# Nanobody substitutions against a DUF2007 domain-containing protein

The target is a DUF2007 domain-containing protein from Cyanobacteriota.

Target sequence: MEQTHKIIEFPNLPLAVYREIAAHLRQLEGVSVDLIPQTSSEFDYYQSQIAGLSVSWTSDAETRVKQILDYYKNRY

Starting nanobody binder, numbered sequentially along the chain: QVQLQESGGGLVQAGDSLRLSCAASGRNLSNSAMGWFRQAPGKEREFVAASLRITDYADSVKGRFTISRNNAKNTVYLQMNSLKPEDTAVYYCVATRRRGGVILNDEEESDYWGQGTQVTVSS

Here is the predicted structure of the unmutated complex.
């Protein structure tokens, strides 16, 4: 089955918002989401440890994935 | 007005290394995604590498190419090792004007393009 993989990065996005995006995407069939940790050790574990999302989807999910991602890209 | 200027291309033999540079002017791009696409003659343009806080690479170049940045010089680099004839292409530096969420390796997110630098790898 053909899959698309993208990395999405937001500057200075709170962990709670990354979790919200991941939750929305994971509800879609054929979608996988991983949180990508920060590489810096300077920040508090709970406040700045996520650098982005790794999202994979099958072609059937692409329209819904793009709609969700576009919503968050336009807000942040 | 943002401009991207590539340099470092040339003719090399298989197995050689090259380092491409891309200097940006007109805007500080330290908080913008920058990257590289390439196009071989008669082929579609393809993603090579991109960097903001995370780096991403095309599968065909993973382990051989390394993207890096010098934000003080507003410059992005592509170190290309173990070059192969199939790496022959015009290499384009790209950047996005978006400061918020950005999808790395997305051609549609690439708002600024350089004129390209030719890399030719002979056997």
């Amino acid at each position: 089955m053909e899959q698309t993989h993208k990395i999405i990065e937001f500057p200075n996005l709170p962990l709670a918002v990354y979790r919200e995006i991941a939750a929305h995407l994971r509800q879609l069939e054929g979608v996988s989401v991983d949180l990508i940790p920060q590489t810096s050790s300077e920040f508090d574990y709970y406040q700045s440890q996520i650098a982005g999302l790794s999202v994979s989807w099958t072609s059937d999910a692409e329209t819904r994935v793009k709609q969700i991602l576009d919503y968050y890209k336009n807000r942040y | 007005q943002v401009q991207l200027q590539e340099s470092g291309g040339g003719l090399v033999q298989a197995g050689d290394s090259l380092r491409l540079s891309c200097a940006a002017s007109g805007r500080n791009l330290s908080n913008s995604a920058m990257g590289w696409f390439r196009q071989a003659p008669g082929k579609e343009r393809e993603f090579v590498a991109a960097s903001l806080r995370i780096t991403d690479y095309a599968d065909s170049v993973k382990g051989r190419f390394t993207i890096s940045r010098n934000n003080a010089k507003n410059t992005v680099y592509l170190q290309m090792n173990s070059l192969k004839p199939e790496d022959t292409a015009v290499y384009y530096c790209v950047a996005t004007r978006r400061r918020g969420g950005v999808i790395l390796n997305d051609e549609e997110e690439s708002d600024y393009w350089g004129q390209g630098t030719q890399v030719t790898v002979s056997s």

Every structure and binding outcome here comes from computation, and none has been measured.

## L52E+L104Y

Q: If we swap in L52E+L104Y, does the binder hold the target any differently?

A: Yes, its predicted hold weakens. Binder Leu52 in CDR2 lies against target Glu9, and Leu104 in CDR3 against target Ile7. The variant cannot be placed reliably, so repulsion between the new glutamate and Glu9 is only a possibility.

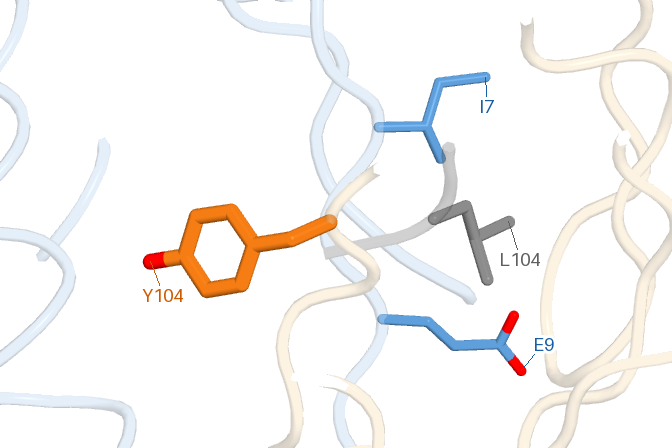
L104Y near target Ile7 and Glu9, overlaid on the earlier pose, with the old side chain gray, the new orange and target residues blue. Each close-up shows one of several predicted models, with close polar atoms joined by dashes; the discussion ignores those that don't recur across predictions.

## R53H+L104I+N105W

Q: Suppose we introduce R53H+L104I+N105W. What happens to binding?

A: It is expected to weaken. The original binder residues form hydrogen bonds involving backbone atoms with target Glu9, Ile7 and Lys6, respectively. With the variant's position uncertain, we cannot say which bonds suffer.

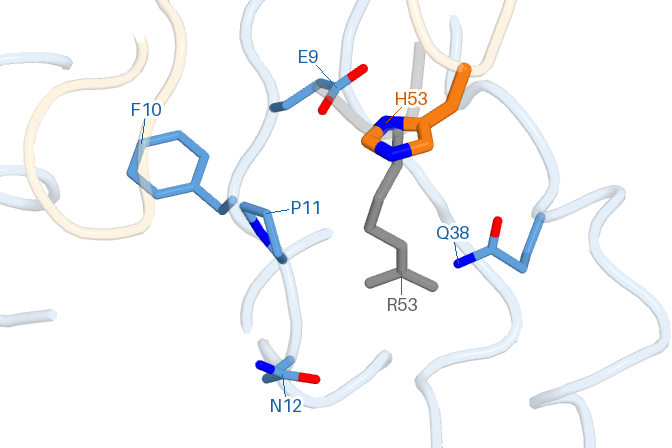
R53H beside target Glu9, Phe10 and Pro11.

## R98Y

Q: Is R98Y likely to harm binding?

A: No, it is predicted to be neutral, and we keep the starting design. Binder Arg98 in CDR3 hydrogen-bonds to the backbone of target Lys73 but brings two positive charges together. Tyrosine only grazes target Pro11, while binder Asp106 gains a salt bridge to target Lys66. Gains and losses may cancel.

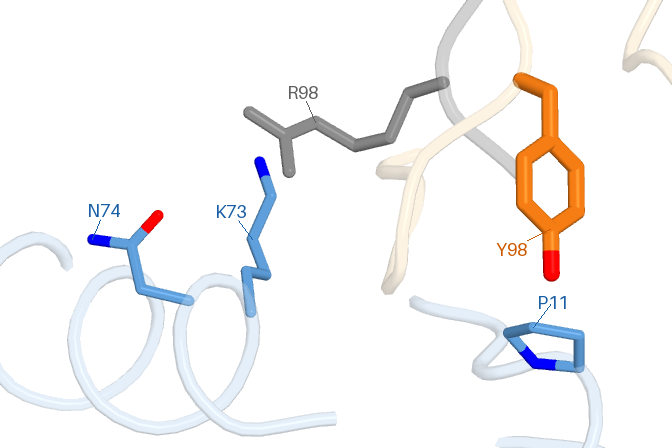
R98Y near target Pro11, Lys73 and Asn74.

## I103T

Q: Is the effect of I103T on affinity positive, negative or null?

A: Positive in the prediction, making this the best design so far. Binder Ile103 in CDR3 rests against target Lys6 and Lys73. Threonine keeps the Lys6 contact and hydrogen-bonds to Lys73. Its hydroxyl probably suits these polar neighbours while preserving isoleucine's branched shape.

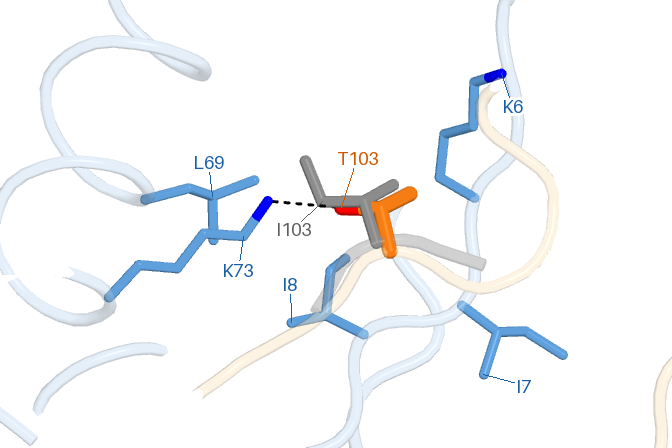
I103T among target Lys6, Ile8 and Lys73.

## R53Y+D106T

Q: Would R53Y+D106T bind any differently from the best design so far?

A: Yes, far more weakly, as modelled. Binder Arg53 in CDR2 hydrogen-bonds to target Glu9 and Gln38, whereas Asp106 merely brushes target Lys6. Losing arginine seems the likelier cause, but the variant has no dependable placement to check.

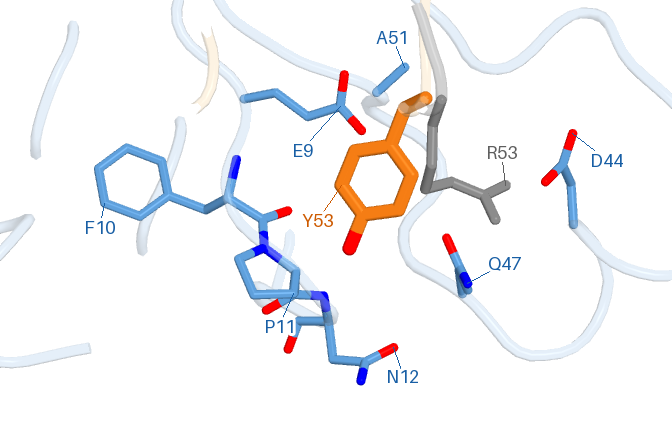
R53Y overlaid on the earlier pose, near target Glu9, Pro11 and Ala51.

## G101L+T103S+L104F

Q: True or false: G101L+T103S+L104F binds about as well as the best design so far?

A: False; predicted binding is much worse. Binder Gly101 skims the target, Thr103 bonds to target Lys73, and Leu104 covers target Ile7. Added bulk or the loss of threonine's methyl could unsettle CDR3, though the new arrangement is unresolved.

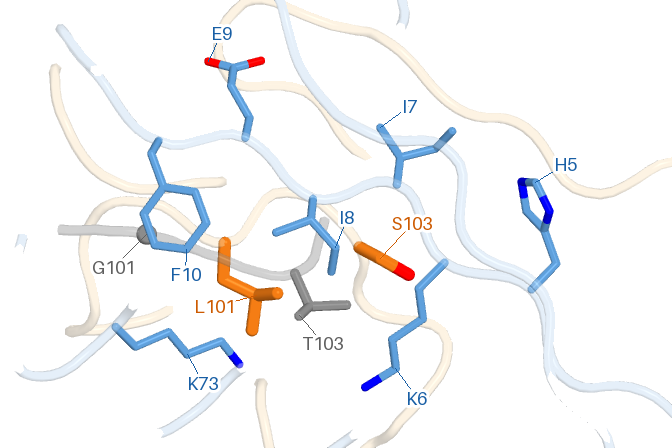
T103S and G101L near target Lys6, Phe10 and Lys73.

## N105D+S110Y

Q: Does swapping in N105D+S110Y change the binder's hold?

A: Yes, it is predicted to hold better, and both substitutions carry forward. Binder Asp105 stays against target Lys6, trading asparagine's backbone hydrogen bond for a salt bridge, and binder Leu104 now reaches target Glu9. Position 110 makes no lasting contact either way, so charge pairing is the plausible, though unisolated, cause.

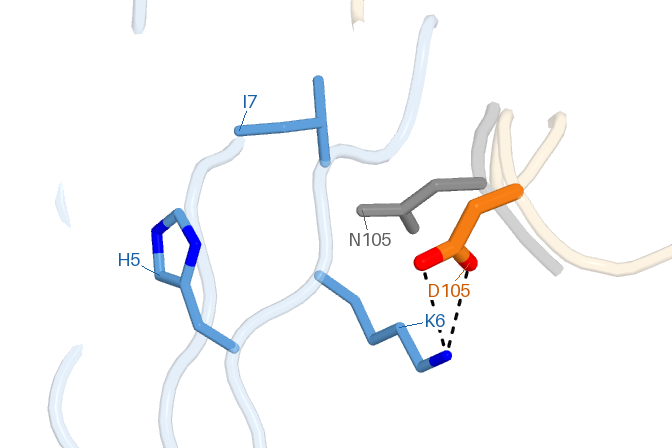
N105D beside target His5, Lys6 and Ile7.

## G100K+T103S

Q: What would happen to binding with G100K+T103S?

A: It is expected to weaken sharply. Binder Gly100 lightly touches target Glu9 through Pro11, and Thr103 engages target Lys6 and Lys73. No trustworthy complex emerges for the variant. Serine retains a hydroxyl, so threonine's branching, glycine's flexibility or both may matter.

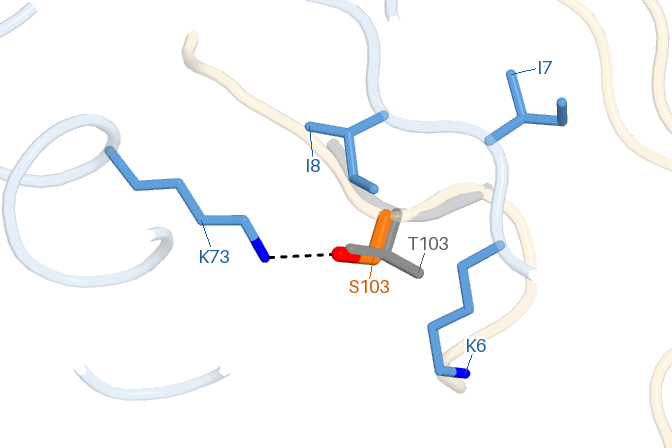
T103S near target Lys6, Ile8 and Lys73.

## T96P+E109D

Q: Should we expect T96P+E109D to hurt binding?

A: No, the prediction is a benefit, and both substitutions stay. Binder Asp109 keeps glutamate's salt bridge to target Lys73, while position 96 remains without steady contact. Elsewhere, binder Arg53 gains a salt bridge to target Glu9 and a hydrogen bond to Pro11's backbone, and binder Thr103 meets target Ile8. A rigid proline and a shorter acid may help indirectly by adjusting the loops.

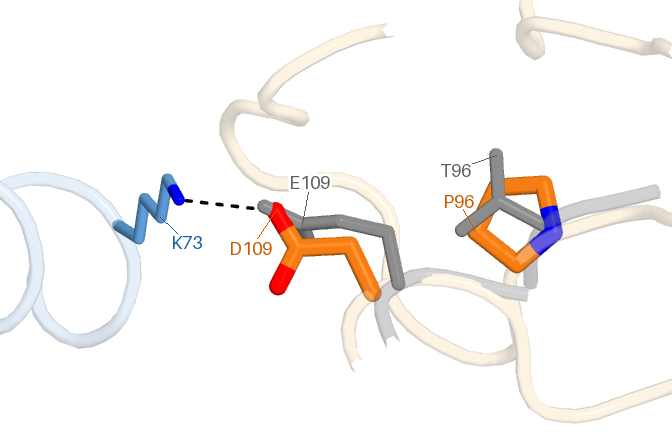
E109D and T96P with target Lys73.

## D56A+L104E

Q: Is the effect of D56A+L104E positive, negative or null?

A: Strongly negative for predicted affinity. Binder Asp56 and Leu104 both lean on target Ile7, and neither replacement does. Glu104 retains the backbone bond to Ile7 but sits near target Glu9, probably adding repulsion to the lost packing.

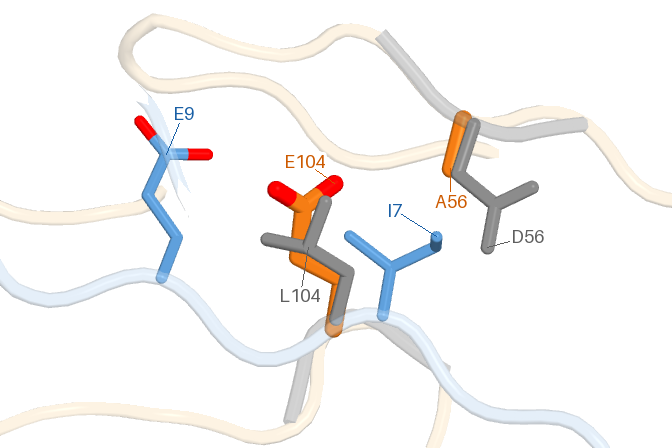
L104E and D56A near target Ile7 and Glu9.

## R53Q+L104V

Q: Would R53Q+L104V bind differently from the best design so far?

A: Yes, more weakly in the prediction. Binder Val104 preserves leucine's contacts with target Ile7. Gln53 touches target Ala51 but loses arginine's salt bridge to Glu9 and bonds to the Phe10 and Pro11 backbone. That loss is a likely cause, although binder Asp56 and Thr103 also shed some packing.

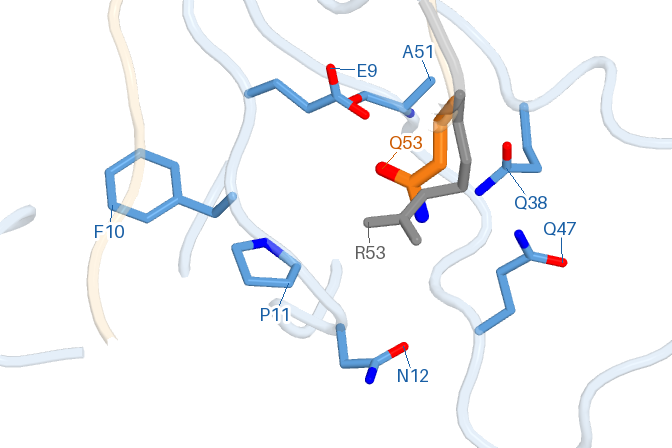
R53Q near target Glu9, Pro11 and Ala51.

## R53Y+G101R

Q: R53Y+G101R and the best design so far bind about equally: true or false?

A: False; the variant is predicted to bind far worse. Where glycine hardly touches, binder Arg101 lies along target Phe10, Lys73 and Tyr76, hydrogen-bonding to the backbone of the latter two. Binder Tyr53, however, loses the salt bridge to target Glu9 and the bonds to Phe10 and Pro11. The added contacts apparently cannot compensate.

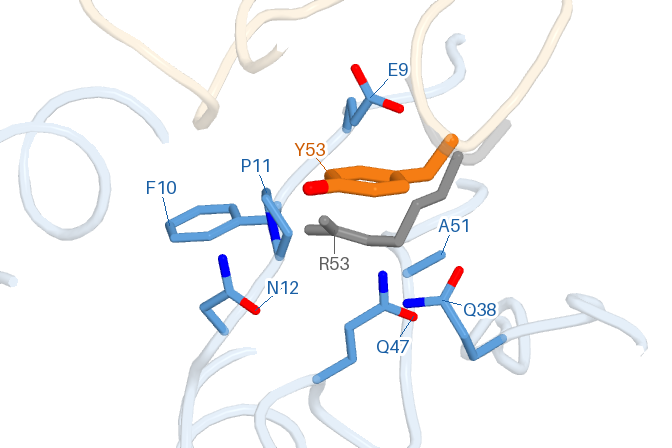
R53Y beside target Glu9, Phe10 and Pro11.

## G100I+V102I

Q: With G100I+V102I swapped in, does the binder hold on differently?

A: Yes, its computed hold is much weaker. Binder Ile100 presses against target Lys73 and Tyr76, which glycine only brushes, and Ile102 keeps valine's backbone bond to target Glu9. Meanwhile binder Arg53 loses its Glu9 salt bridge and Pro11 bond, suggesting that bulk in CDR3 can disturb CDR2's fit.

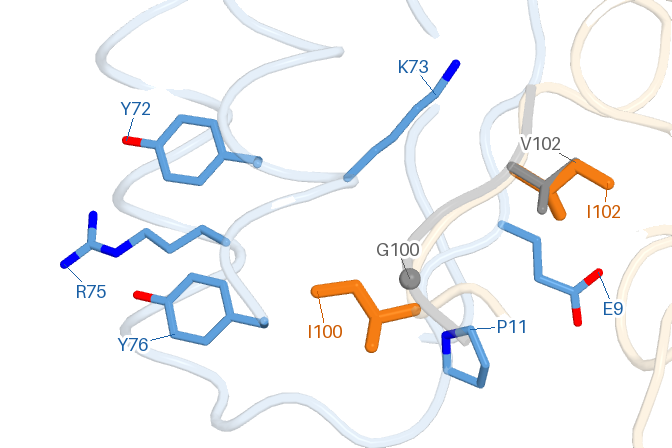
G100I and V102I near target Glu9, Lys73 and Tyr76.

## L52W+D56L+R98N

Q: Suppose we make L52W+D56L+R98N. How does binding respond?

A: It is expected to improve, and all three substitutions enter the best design so far. Binder Trp52 keeps leucine's contacts with target Glu9 and Pro11 and adds Phe10. Binder Leu56 replaces an acid against hydrophobic target Ile7, and Arg53 shifts its packing from target Pro11 to Ala51. Position 98 has no steady contact before or after. Better nonpolar coverage is plausible, but no single substitution can be credited.

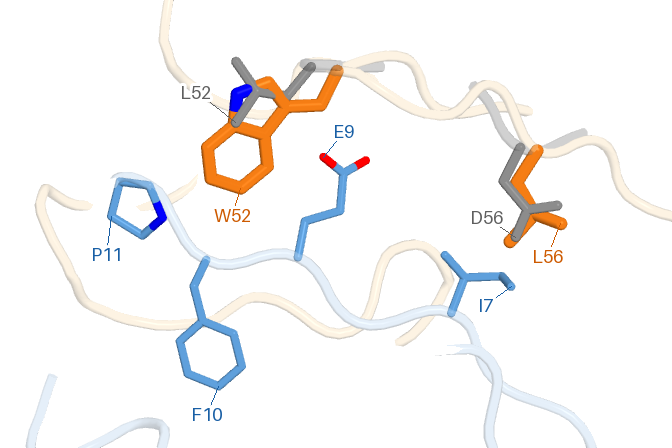
L52W and D56L with target Ile7, Glu9, Phe10 and Pro11.

## L104Y

Q: Is L104Y alone likely to be harmful?

A: Yes, very harmful to predicted binding. Binder Tyr104 keeps the backbone bond to target Ile7, but its side chain leaves Ile7 for target Glu9, forming a hydrogen bond. Binder Arg53 loses its backbone bond to Glu9, Ile54 its packing there, and Trp52 its contact with target Phe10. Tyrosine seems to intrude on a site CDR2 already serves.

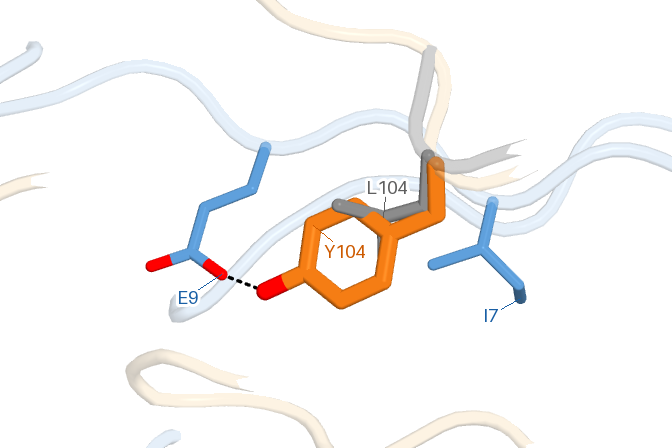
L104Y beside target Ile7 and Glu9.

## N31Y+D105K

Q: Does N31Y+D105K have a positive, negative or null effect on affinity?

A: The computed effect is strongly negative. Binder position 31 in CDR1 only skims the target with either residue. Lys105 abandons aspartate's packing and salt bridge with target Lys6, and binder Arg53 loses its bridge to target Glu9. Charge reversal beside Lys6 is the likelier explanation.

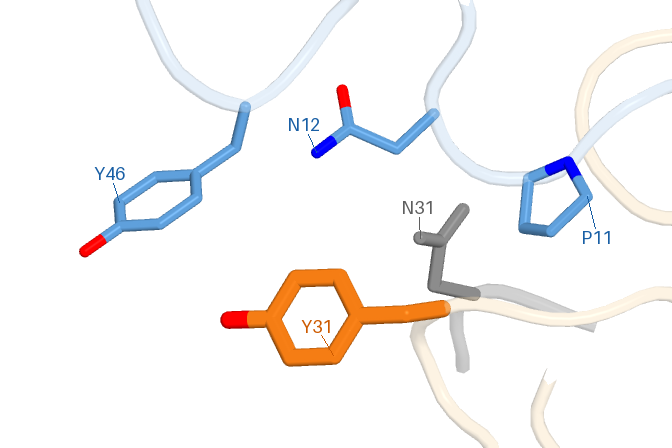
N31Y near target Pro11, Asn12 and Tyr46.

## R53H+I54L+G100D

Q: Would R53H+I54L+G100D change binding relative to the best design so far?

A: Yes, modelled binding is far weaker. Binder His53 hydrogen-bonds to target Glu9 without arginine's salt bridge, and Leu54 loses isoleucine's packing against target Ile7 and Glu9. Binder Asp100 gains bonds to the backbone of target Lys73 and Tyr76, but Asp105 loses its bridge to target Lys6. Peripheral gains appear not to repay central losses.

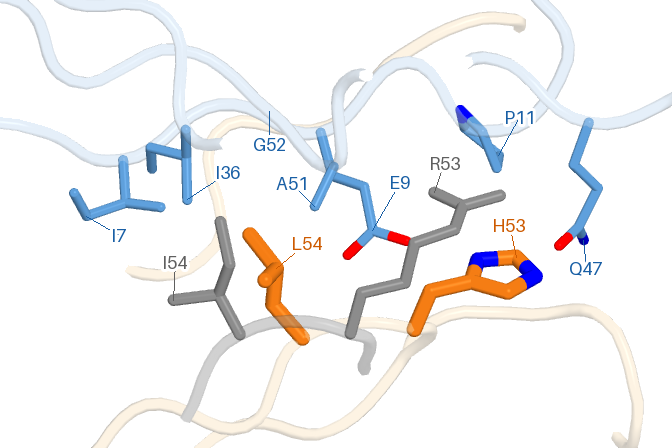
I54L and R53H near target Ile7, Glu9, Ile36 and Ala51.

## W52L+R99T+T103I

Q: True or false: W52L+R99T+T103I matches the best design so far?

A: False; it is predicted to bind worse. Binder Leu52 gives up tryptophan's contact with target Phe10, and Ile103 loses threonine's hydrogen bond to target Lys73. Position 99 stays marginal. This fits the earlier gains at 52 and 103 without separating their contributions.

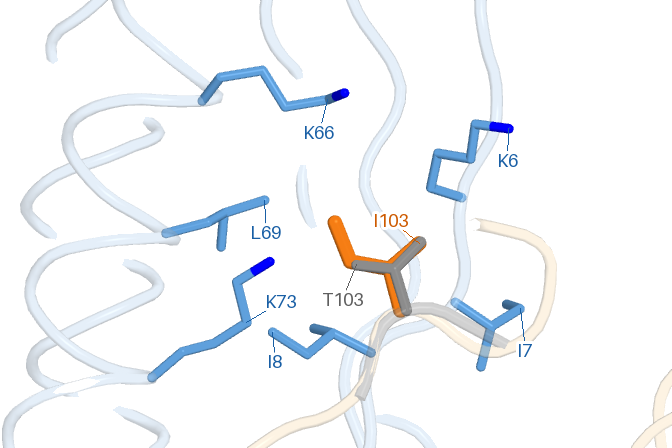
T103I among target Lys6, Ile8 and Lys73.

## R53Y+I54M

Q: If we swap in R53Y+I54M, does the hold change?

A: Yes, the predicted hold loosens greatly. Binder Met54 keeps isoleucine's partners, but Tyr53 again lacks the salt bridge to target Glu9 and the bonds to Phe10 and Pro11. Binder Leu56 also slips off target Ile7, and Leu104 loses its backbone bond there, suggesting a disturbance across both loops.

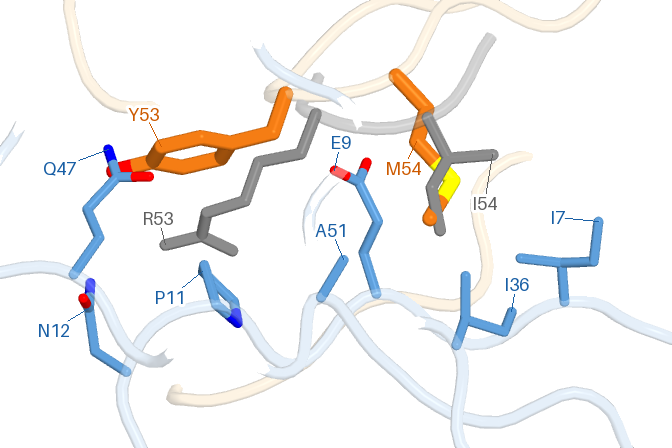
R53Y and I54M near target Ile7, Glu9, Pro11 and Ile36.

## What this target wants from a binder

The best design overall carries L52W+D56L+T96P+R98N+I103T+N105D+E109D+S110Y. It is predicted to bind far better than the start, with a confidently modelled interface.

Final sequence: QVQLQESGGGLVQAGDSLRLSCAASGRNLSNSAMGWFRQAPGKEREFVAASWRITLYADSVKGRFTISRNNAKNTVYLQMNSLKPEDTAVYYCVAPRNRGGVTLDDEEDYDYWGQGTQVTVSS

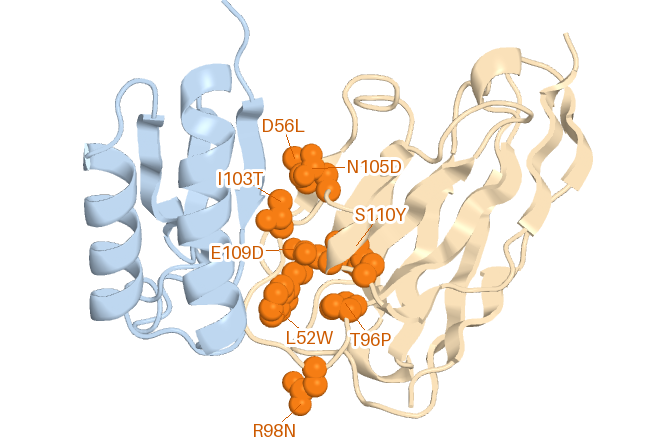
The whole final complex, with the target pale blue, the binder pale orange and side chains that differ from the start as orange spheres.

The predictions favor a binder whose CDR2 and CDR3 converge on the target stretch from Lys6 to Pro11. In CDR2, they favor Arg53, which pairs with target Glu9 and bonds to the neighbouring backbone. Every design replacing it fares worse, though each carries other substitutions. Around it they favor hydrophobic side chains: Trp52 over target Phe10 and Pro11, Ile54 against target Ile7, Ile36 and Ala51, and Leu56 on Ile7.

In CDR3, binder Val102 and Leu104 pair backbone to backbone with target Glu9 and Ile7, and leucine remains the preferred side chain at 104. The target's lysines suit polar partners: binder Thr103 and Asp109 for Lys73, and Asp105 for Lys6. Of the retained substitutions, only I103T shows its predicted benefit alone.

The predictions disfavor tyrosine at binder position 104. Less certainly, because these changes come in combinations, they also disfavor acids at 52 or 104, lysine at 105, serine at 103, and replacing Gly100 or Gly101. Above all, they favor preserving the network around target Ile7 and Glu9 over adding contacts at its edges.